The starting design is a 69-residue, four-helix minibinder set against an ankyrin repeat domain-containing protein from Wolbachia.

Target: MVTNTEIEQLKNELFAAVKEDNLQKAKECIEKIPEENISKIVNSKRQGDTPLQVAVLKNNFEMVKLLIDNYADVNAKDYTERPVLYHCVTSRYCSAQIVESLINNGASTSGKFTDGGGFLSLLYWAVTRG

Starting binder: LSRFWREFARGNPDLERLVDALDAAARDGGRSRRDLRRVRRLAERYARKYPDTPMGVVIRIQLERARAA

This is the structural model for those sequences.
């Protein structure tokens, strides 16, 4: 029903809306996506980043919420094999509100990261033992 | 711990102390209960002092999950 060309057009439209911080355009784009394709398109990558990763780095809470409500994978890794939560805690611009939303929707605070064990993983280990 | 996290903590004495305490606790694989208690105390202090920061939120939630276990 939906062609690969139409899927690529919807991906490009969604990424453009997210990069522009245009919440209404993102909502309209998602409404055009057939239900069976929403997860595939929302979790697609452009230049190694998902729409959720872009929204988090732009500190756009309403966009983050929209993407999560539409099946964005909060544990997806970018091209450096780092999940979005890593970028939140290491960024000067990410809000605590976004962090809490990610964790409440399943972002791992104790998983392995490709950063050599990670401060967060080791901290969780230590506090659970103490 | 990696060199990245020590550099990340630079300039924040509370975070530096937490990184140092965690490093100490990790050196013997968590065998020292005193070192583990120090990590927990410093984590609790950090979460209370910086509740509206990304790191503060993560630490608070980790502590809450540890208490529930």
């Amino acid at each position: 029903m939906v062609t690969n060309t139409e899927i690529e057009q919807l991906k490009n439209e969604l990424f453009a809306a997210v990069k522009e911080d245009n919440l209404q355009k993102a909502k309209e784009c998602i409404e055009k996506i057939p239900e069976e394709n929403i997860s595939k398109i929302v979790n697609s990558k452009r230049q190694g980043d998902t729409p959720l990763q872009v929204a988090v780095l732009k500190n756009n809470f309403e966009m983050v919420k929209l993407l999560i409500d539409n099946y964005a994978d909060v544990n997806a890794k970018d091209y450096t094999e780092r999940p979005v939560l890593y970028h939140c805690v290491t960024s000067r611009y990410c809000s605590a509100q976004i962090v809490e939303s990610l964790i409440n929707n399943g972002a791992s605070t104790s998983g392995k990261f490709t950063d050599g064990g990670g401060f967060l993983s080791l901290l969780y280990w230590a506090v659970t033992r103490g | 711990l990696s060199r990245f996290w020590r550099e990340f903590a630079r300039g924040n004495p509370d975070l530096e102390r937490l990184v140092d305490a965690l490093d100490a606790a990790a050196r013997d694989g968590g065998r020292s209960r005193r070192d583990l208690r120090r990590v927990r105390r410093l984590a609790e202090r950090y979460a209370r002092k910086y509740p509206d920061t990304p790191m503060g939120v993560v630490i608070r939630i980790q502590l809450e999950r540890a208490r529930a276990a």

All structures and outcomes here are computed, not measured. Residues numbered up to 69 below are the binder's, and higher numbers are the target's.

Binder helix 1 lays aromatic side chains against Tyr86 and Thr90, helix 2 covers Phe119 and Leu122, and helix 3 reaches Ala126. Helix 4 runs from Val89 across to Val127, with a salt bridge from Arg60 to Glu100 and hydrogen bonds from Gln62 to the target backbone.

Step 1 makes L1M and R40T. Leu1 rests on Phe119 and Leu122, while Arg40 hydrogen-bonds to the backbone of Val127 and Gly130. Carrying both changes, the modelled complex appears more stable than the starting one, and the variant becomes the running best. Met1 keeps only Leu122 and Thr40 loses the hydrogen bonds, so the gain may lie elsewhere, perhaps in Leu36 reaching Trp125 and Ile59 reaching Phe119.

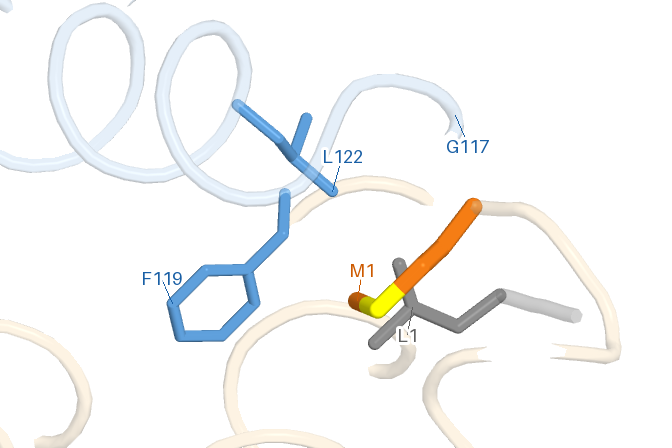
L1M beside Gly117, Phe119 and Leu122, with the old side chain gray, the new one orange and target residues blue. Dashes in these pictures mark polar contacts in a single prediction; the description keeps to bonds found in a majority of the models.

Step 2 tries G30L and A43S. Gly30, in a loop, grazes Trp125, and Ala43 in helix 3 grazes Leu123. The result is a predicted looser binder than the running best. Leu30 gains Leu122, Trp125, Ala126 and Arg129, but losing a flexible glycine or a helix-favoring alanine may cost more.

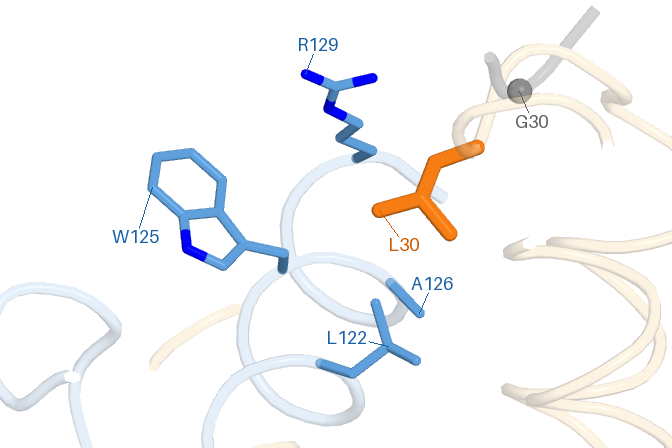
G30L beside target Leu122, Trp125, Ala126 and Arg129.

Step 3 pairs L36V with A69R. Leu36 in helix 3 spans Trp125, Ala126, Arg129 and Gly130; the terminal Ala69 brushes Tyr124 and Thr128. The pair is expected to loosen binding. Val36 retains only Arg129, suggesting that valine is too short for this patch.

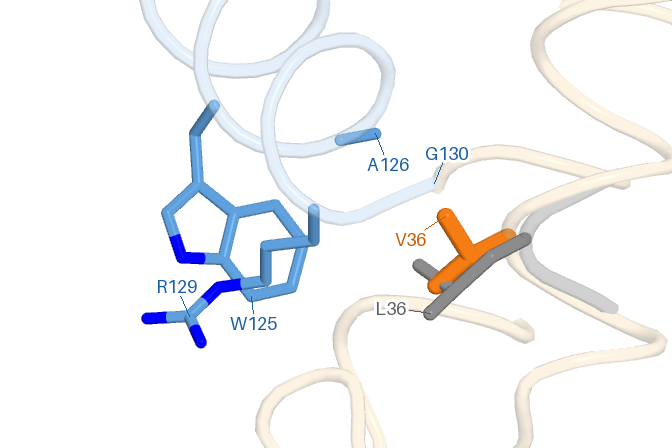
L36V beside target Trp125, Ala126, Arg129 and Gly130.

Step 4 puts M55L and R65N into helix 4, where Met55 contacts Val89 and Phe119 and Arg65 hydrogen-bonds to Thr109. Relative to the running best, they weaken the predicted association. Leu55 loses Phe119 and Asn65 loses the hydrogen bond, so both may lack reach.

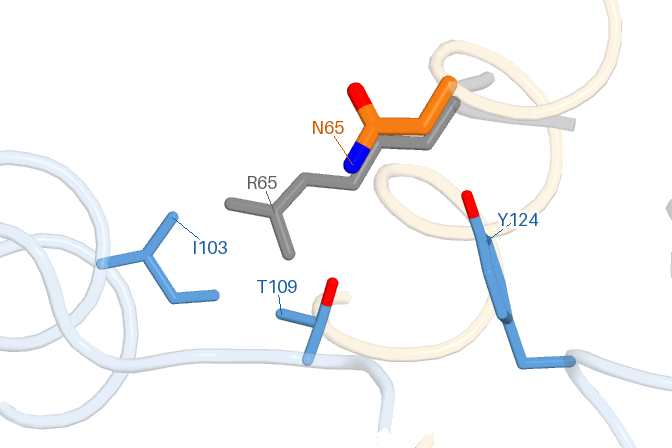
R65N beside target Ile103, Thr109 and Tyr124.

Step 5 makes A66P and A69I. Ala66 lies against Tyr124 and Val127, and Ala69 skims Tyr124 and Thr128. The variant's affinity is estimated to be lower than that of the running best. Neither new residue holds a contact, plausibly because proline disrupts the end of helix 4.

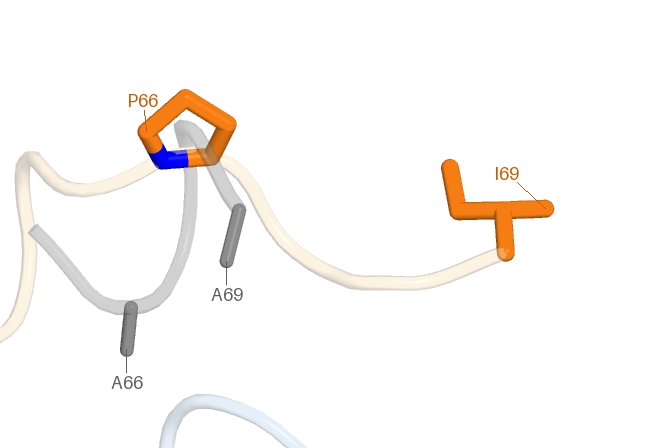
A66P and A69I, with the old binder laid onto the new pose.

Step 6 combines T40A and Q62L. Thr40 hardly reaches Val127, whereas Gln62 hydrogen-bonds to the Thr109 side chain and the backbone of Thr109 and Leu120, nestling against Leu123 and Tyr124. With these changes, the modelled complex appears less stable. Leu62 fills the same site without the hydrogen bonds, probably leaving polar target groups unsatisfied.

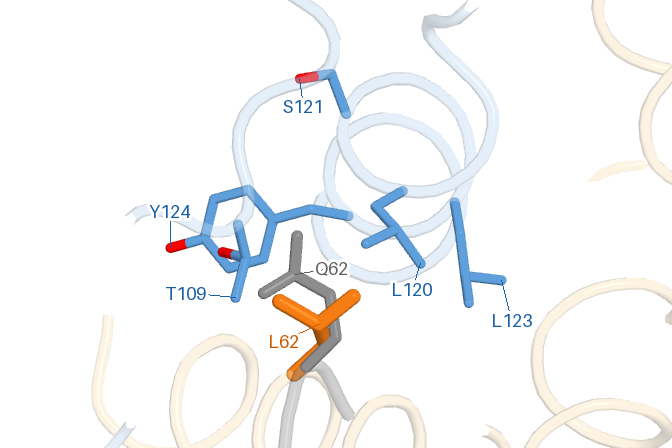
Q62L among target Thr109, Leu120, Leu123 and Tyr124.

Step 7 brings A25F and A26L to helix 2. Both alanines lightly touch Trp125, and Ala26 also Leu122. The resulting binder is computed to be looser. Both larger side chains settle on Trp125, but Leu36 loses that residue and Val39 loses Ala126, so the bulk may crowd out helix 3.

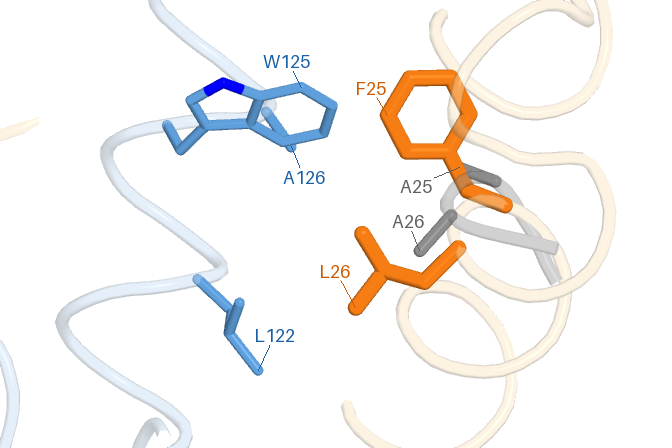
A25F and A26L beside target Leu122, Trp125 and Ala126.

Step 8 tries D52N and Q62H. Asp52, in a loop, grazes Ala96, while Gln62 bonds to Thr109 and Leu120. The pair is expected to make binding far looser. Asn52 still grazes Ala96, and His62 keeps the backbone bonds but loses the one to the Thr109 side chain. A rigid ring may fit poorly, though the contacts hardly explain so large a drop.

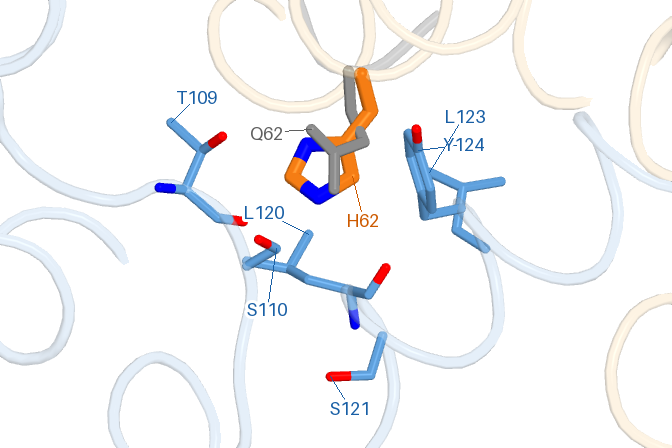
Q62H among target Thr109, Leu120, Leu123 and Tyr124.

Step 9 makes F8V and A43L. Phe8 in helix 1 covers Thr90, and Ala43 just reaches Leu123. Together they greatly weaken the predicted association, and no reliable pose emerges. Removing a ring or forcing leucine into a small space might disturb the binder's own fold.

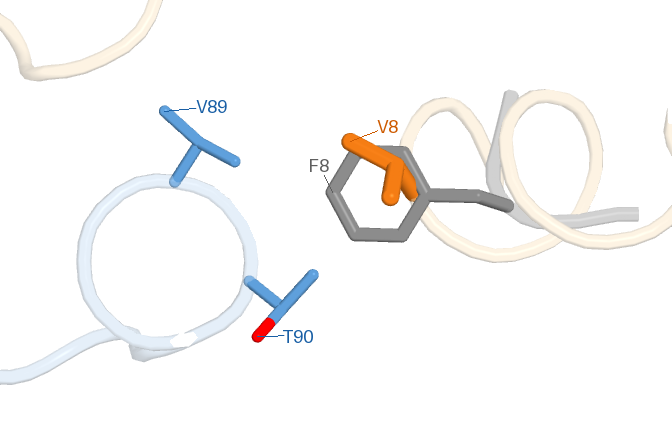
F8V beside target Val89 and Thr90.

Step 10 introduces charges with L36K and Q62D, where Leu36 covers the patch around Ala126 and Gln62 bridges Thr109 and Leu120. Affinity is estimated to be lower. Lys36 touches only Trp125, and Asp62 bonds to Thr109 but no longer to the backbone, probably because aspartate is shorter and cannot donate hydrogen bonds.

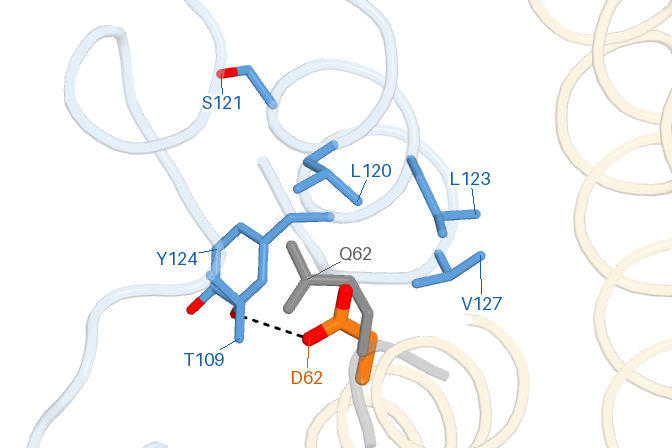
Q62D among target Thr109, Leu120, Leu123 and Tyr124.

Step 11 trims two side chains with L22V and I59V. Leu22 in helix 2 meets Phe119 and Leu122; Ile59 in helix 4 meets Phe119 and Leu123. The modelled complex appears about as stable as that of the running best, which is retained. Val22 adds Leu123 while Val59 gives up Phe119, and these effects may cancel.

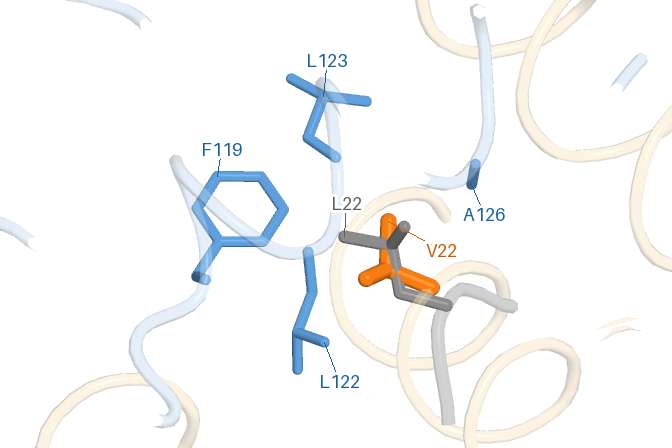
L22V beside target Phe119, Leu122, Leu123 and Ala126.

Step 12 applies V57A and L63N to helix 4. Val57 sits on Ala96, Val99 and Glu100, and Leu63 on Val127. The resulting binder is predicted to be far looser and cannot be placed with confidence. Losing hydrophobic surface at two points along this helix is a plausible cause.

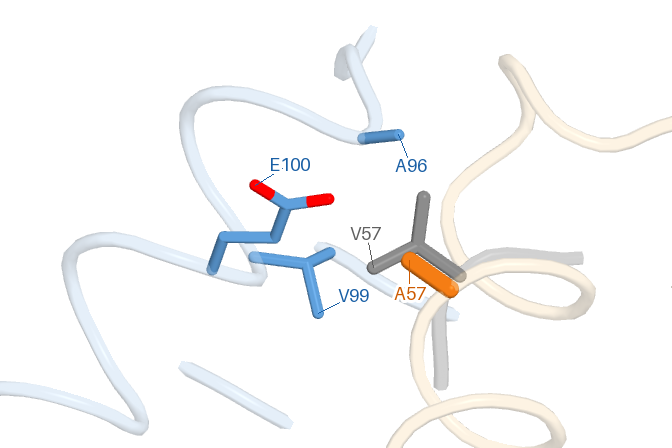
V57A beside target Ala96, Val99 and Glu100.

Step 13 repeats L22V, now with I61T. Leu22 contacts Phe119 and Leu122, and Ile61 in helix 4 contacts Ile103. The pair is expected to tighten binding and is carried forward. Val22 again adds Leu123, and Thr61 keeps Ile103 while gaining Thr109. Threonine may suit this partly polar spot, though neither change is tested alone.

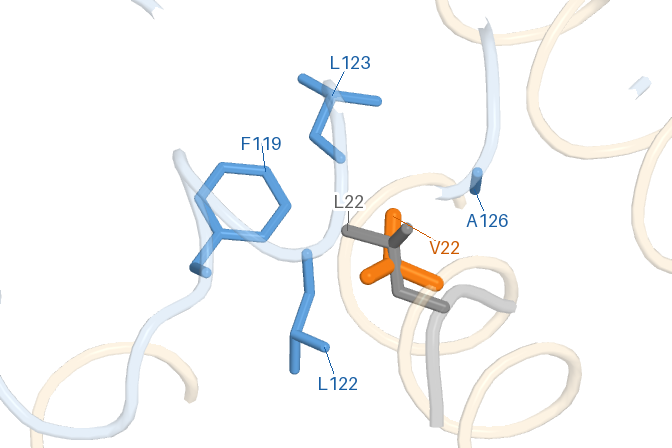
L22V with target Phe119, Leu122, Leu123 and Ala126.

Step 14 makes L18Q and R60S. Leu18 in helix 2 now leans on Phe119 and Leu123, and Arg60 pairs with Glu100. Relative to the running best, the predicted association weakens sharply, leaving no dependable pose. Glutamine probably suits the hydrophobic patch poorly, and serine cannot form the salt bridge.

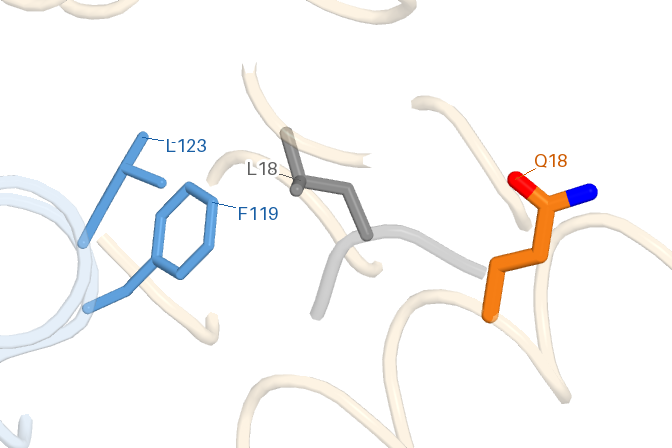
L18Q beside target Phe119 and Leu123, with the variant laid onto the earlier design's pose.

Step 15 joins E16A to D52N. Glu16 in helix 2 has no lasting target contact, and Asp52 only brushes Ala96. The variant's affinity is estimated to be higher, making it the running best. The contacts are unchanged and do not explain this; removing two negative charges may ease longer-range repulsion.

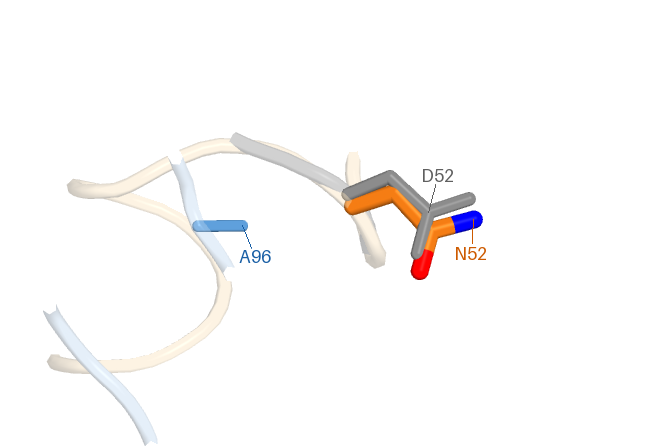
D52N beside target Ala96.

Step 16 tries W5Y and V57T. Trp5 in helix 1 spans Tyr86, Thr90, Phe119 and Leu120, while Val57 meets Val99 and Glu100. Carrying these changes, the modelled complex appears much less stable. Tyr5 loses Leu120, and Thr57 keeps its neighbors. The smaller ring, or the burial of new hydroxyl groups, may be responsible.

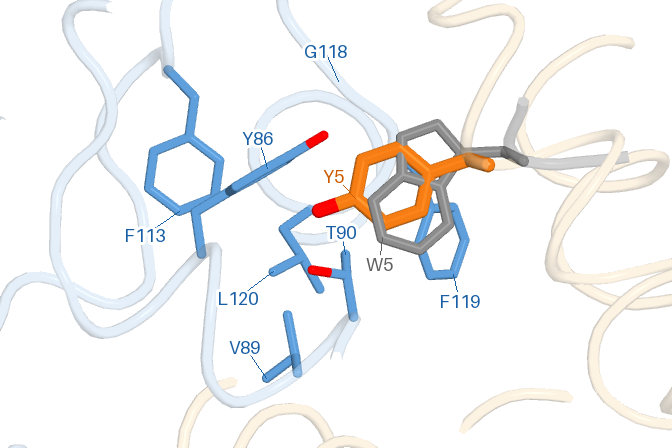
W5Y among target Tyr86, Thr90, Phe119 and Leu120.

Step 17 pairs W5I with P54E. Trp5 holds the same site, and Pro54 opens helix 4 against Val89, Ser95, Ala96 and Val99. The result is a far looser binder by prediction, with no trustworthy pose. Isoleucine probably cannot replace the broad ring, and glutamate would bring charge onto a largely nonpolar surface.

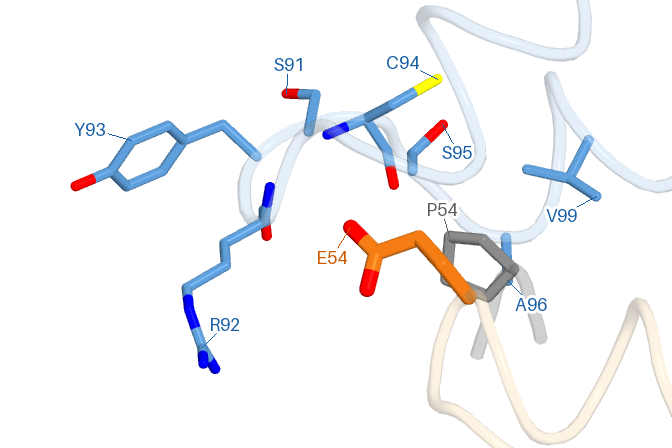
P54E beside target Ser95, Ala96 and Val99.

Step 18 makes M1I and A66P. Met1 now touches Phe119, and Ala66 touches Val127 and Thr128. The pair is expected to loosen binding greatly. Ile1 adds Leu122, but Pro66 again loses contact, consistent with a distorted helix end.

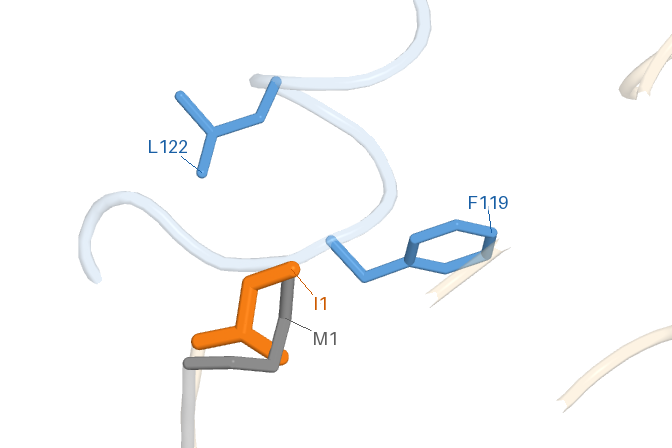
M1I beside target Phe119 and Leu122.

The best design overall comes from step 15 and carries L1M, E16A, L22V, R40T, D52N and I61T. It is predicted to bind far better than the start, with a confidently modelled interface.

Final binder: MSRFWREFARGNPDLARLVDAVDAAARDGGRSRRDLRRVTRLAERYARKYPNTPMGVVIRTQLERARAA

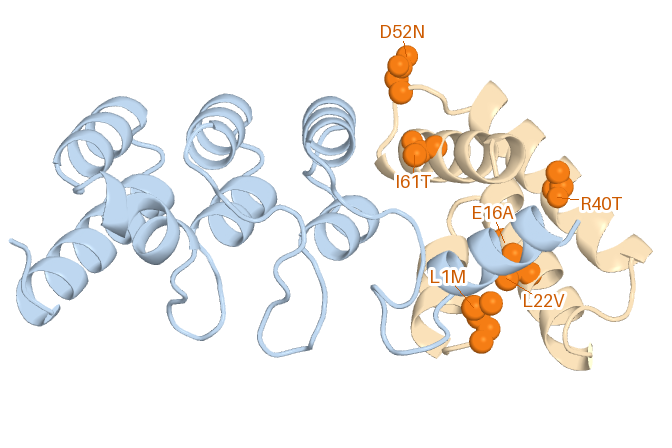
The final complex, with the target pale blue, the binder pale orange and side chains that differ from the start as orange spheres.

The predictions favor a binder that covers the target's Phe119, Leu120, Leu122 and Leu123 with hydrophobic side chains: tryptophan at 5, leucine at 18, valine or leucine at 22 and methionine at 55. They also favor keeping Phe8 on Thr90, Leu36 on Ala126, Pro54 and Val57 around Val99, and Leu63 and Ala66 on Val127. Polar residues fit where they have partners, above all Gln62 at the backbone of Thr109 and Leu120, along with Arg60 at Glu100 and Thr61 beside Thr109. Neutral residues are preferred at 16 and 52.

Because the changes come in pairs, these single-position preferences are inferences. With that caution, the predictions disfavor replacing Gln62 or Trp5, placing proline at 66, adding bulk at 25, 26 or 30, and putting polar or charged groups at the central hydrophobic contacts.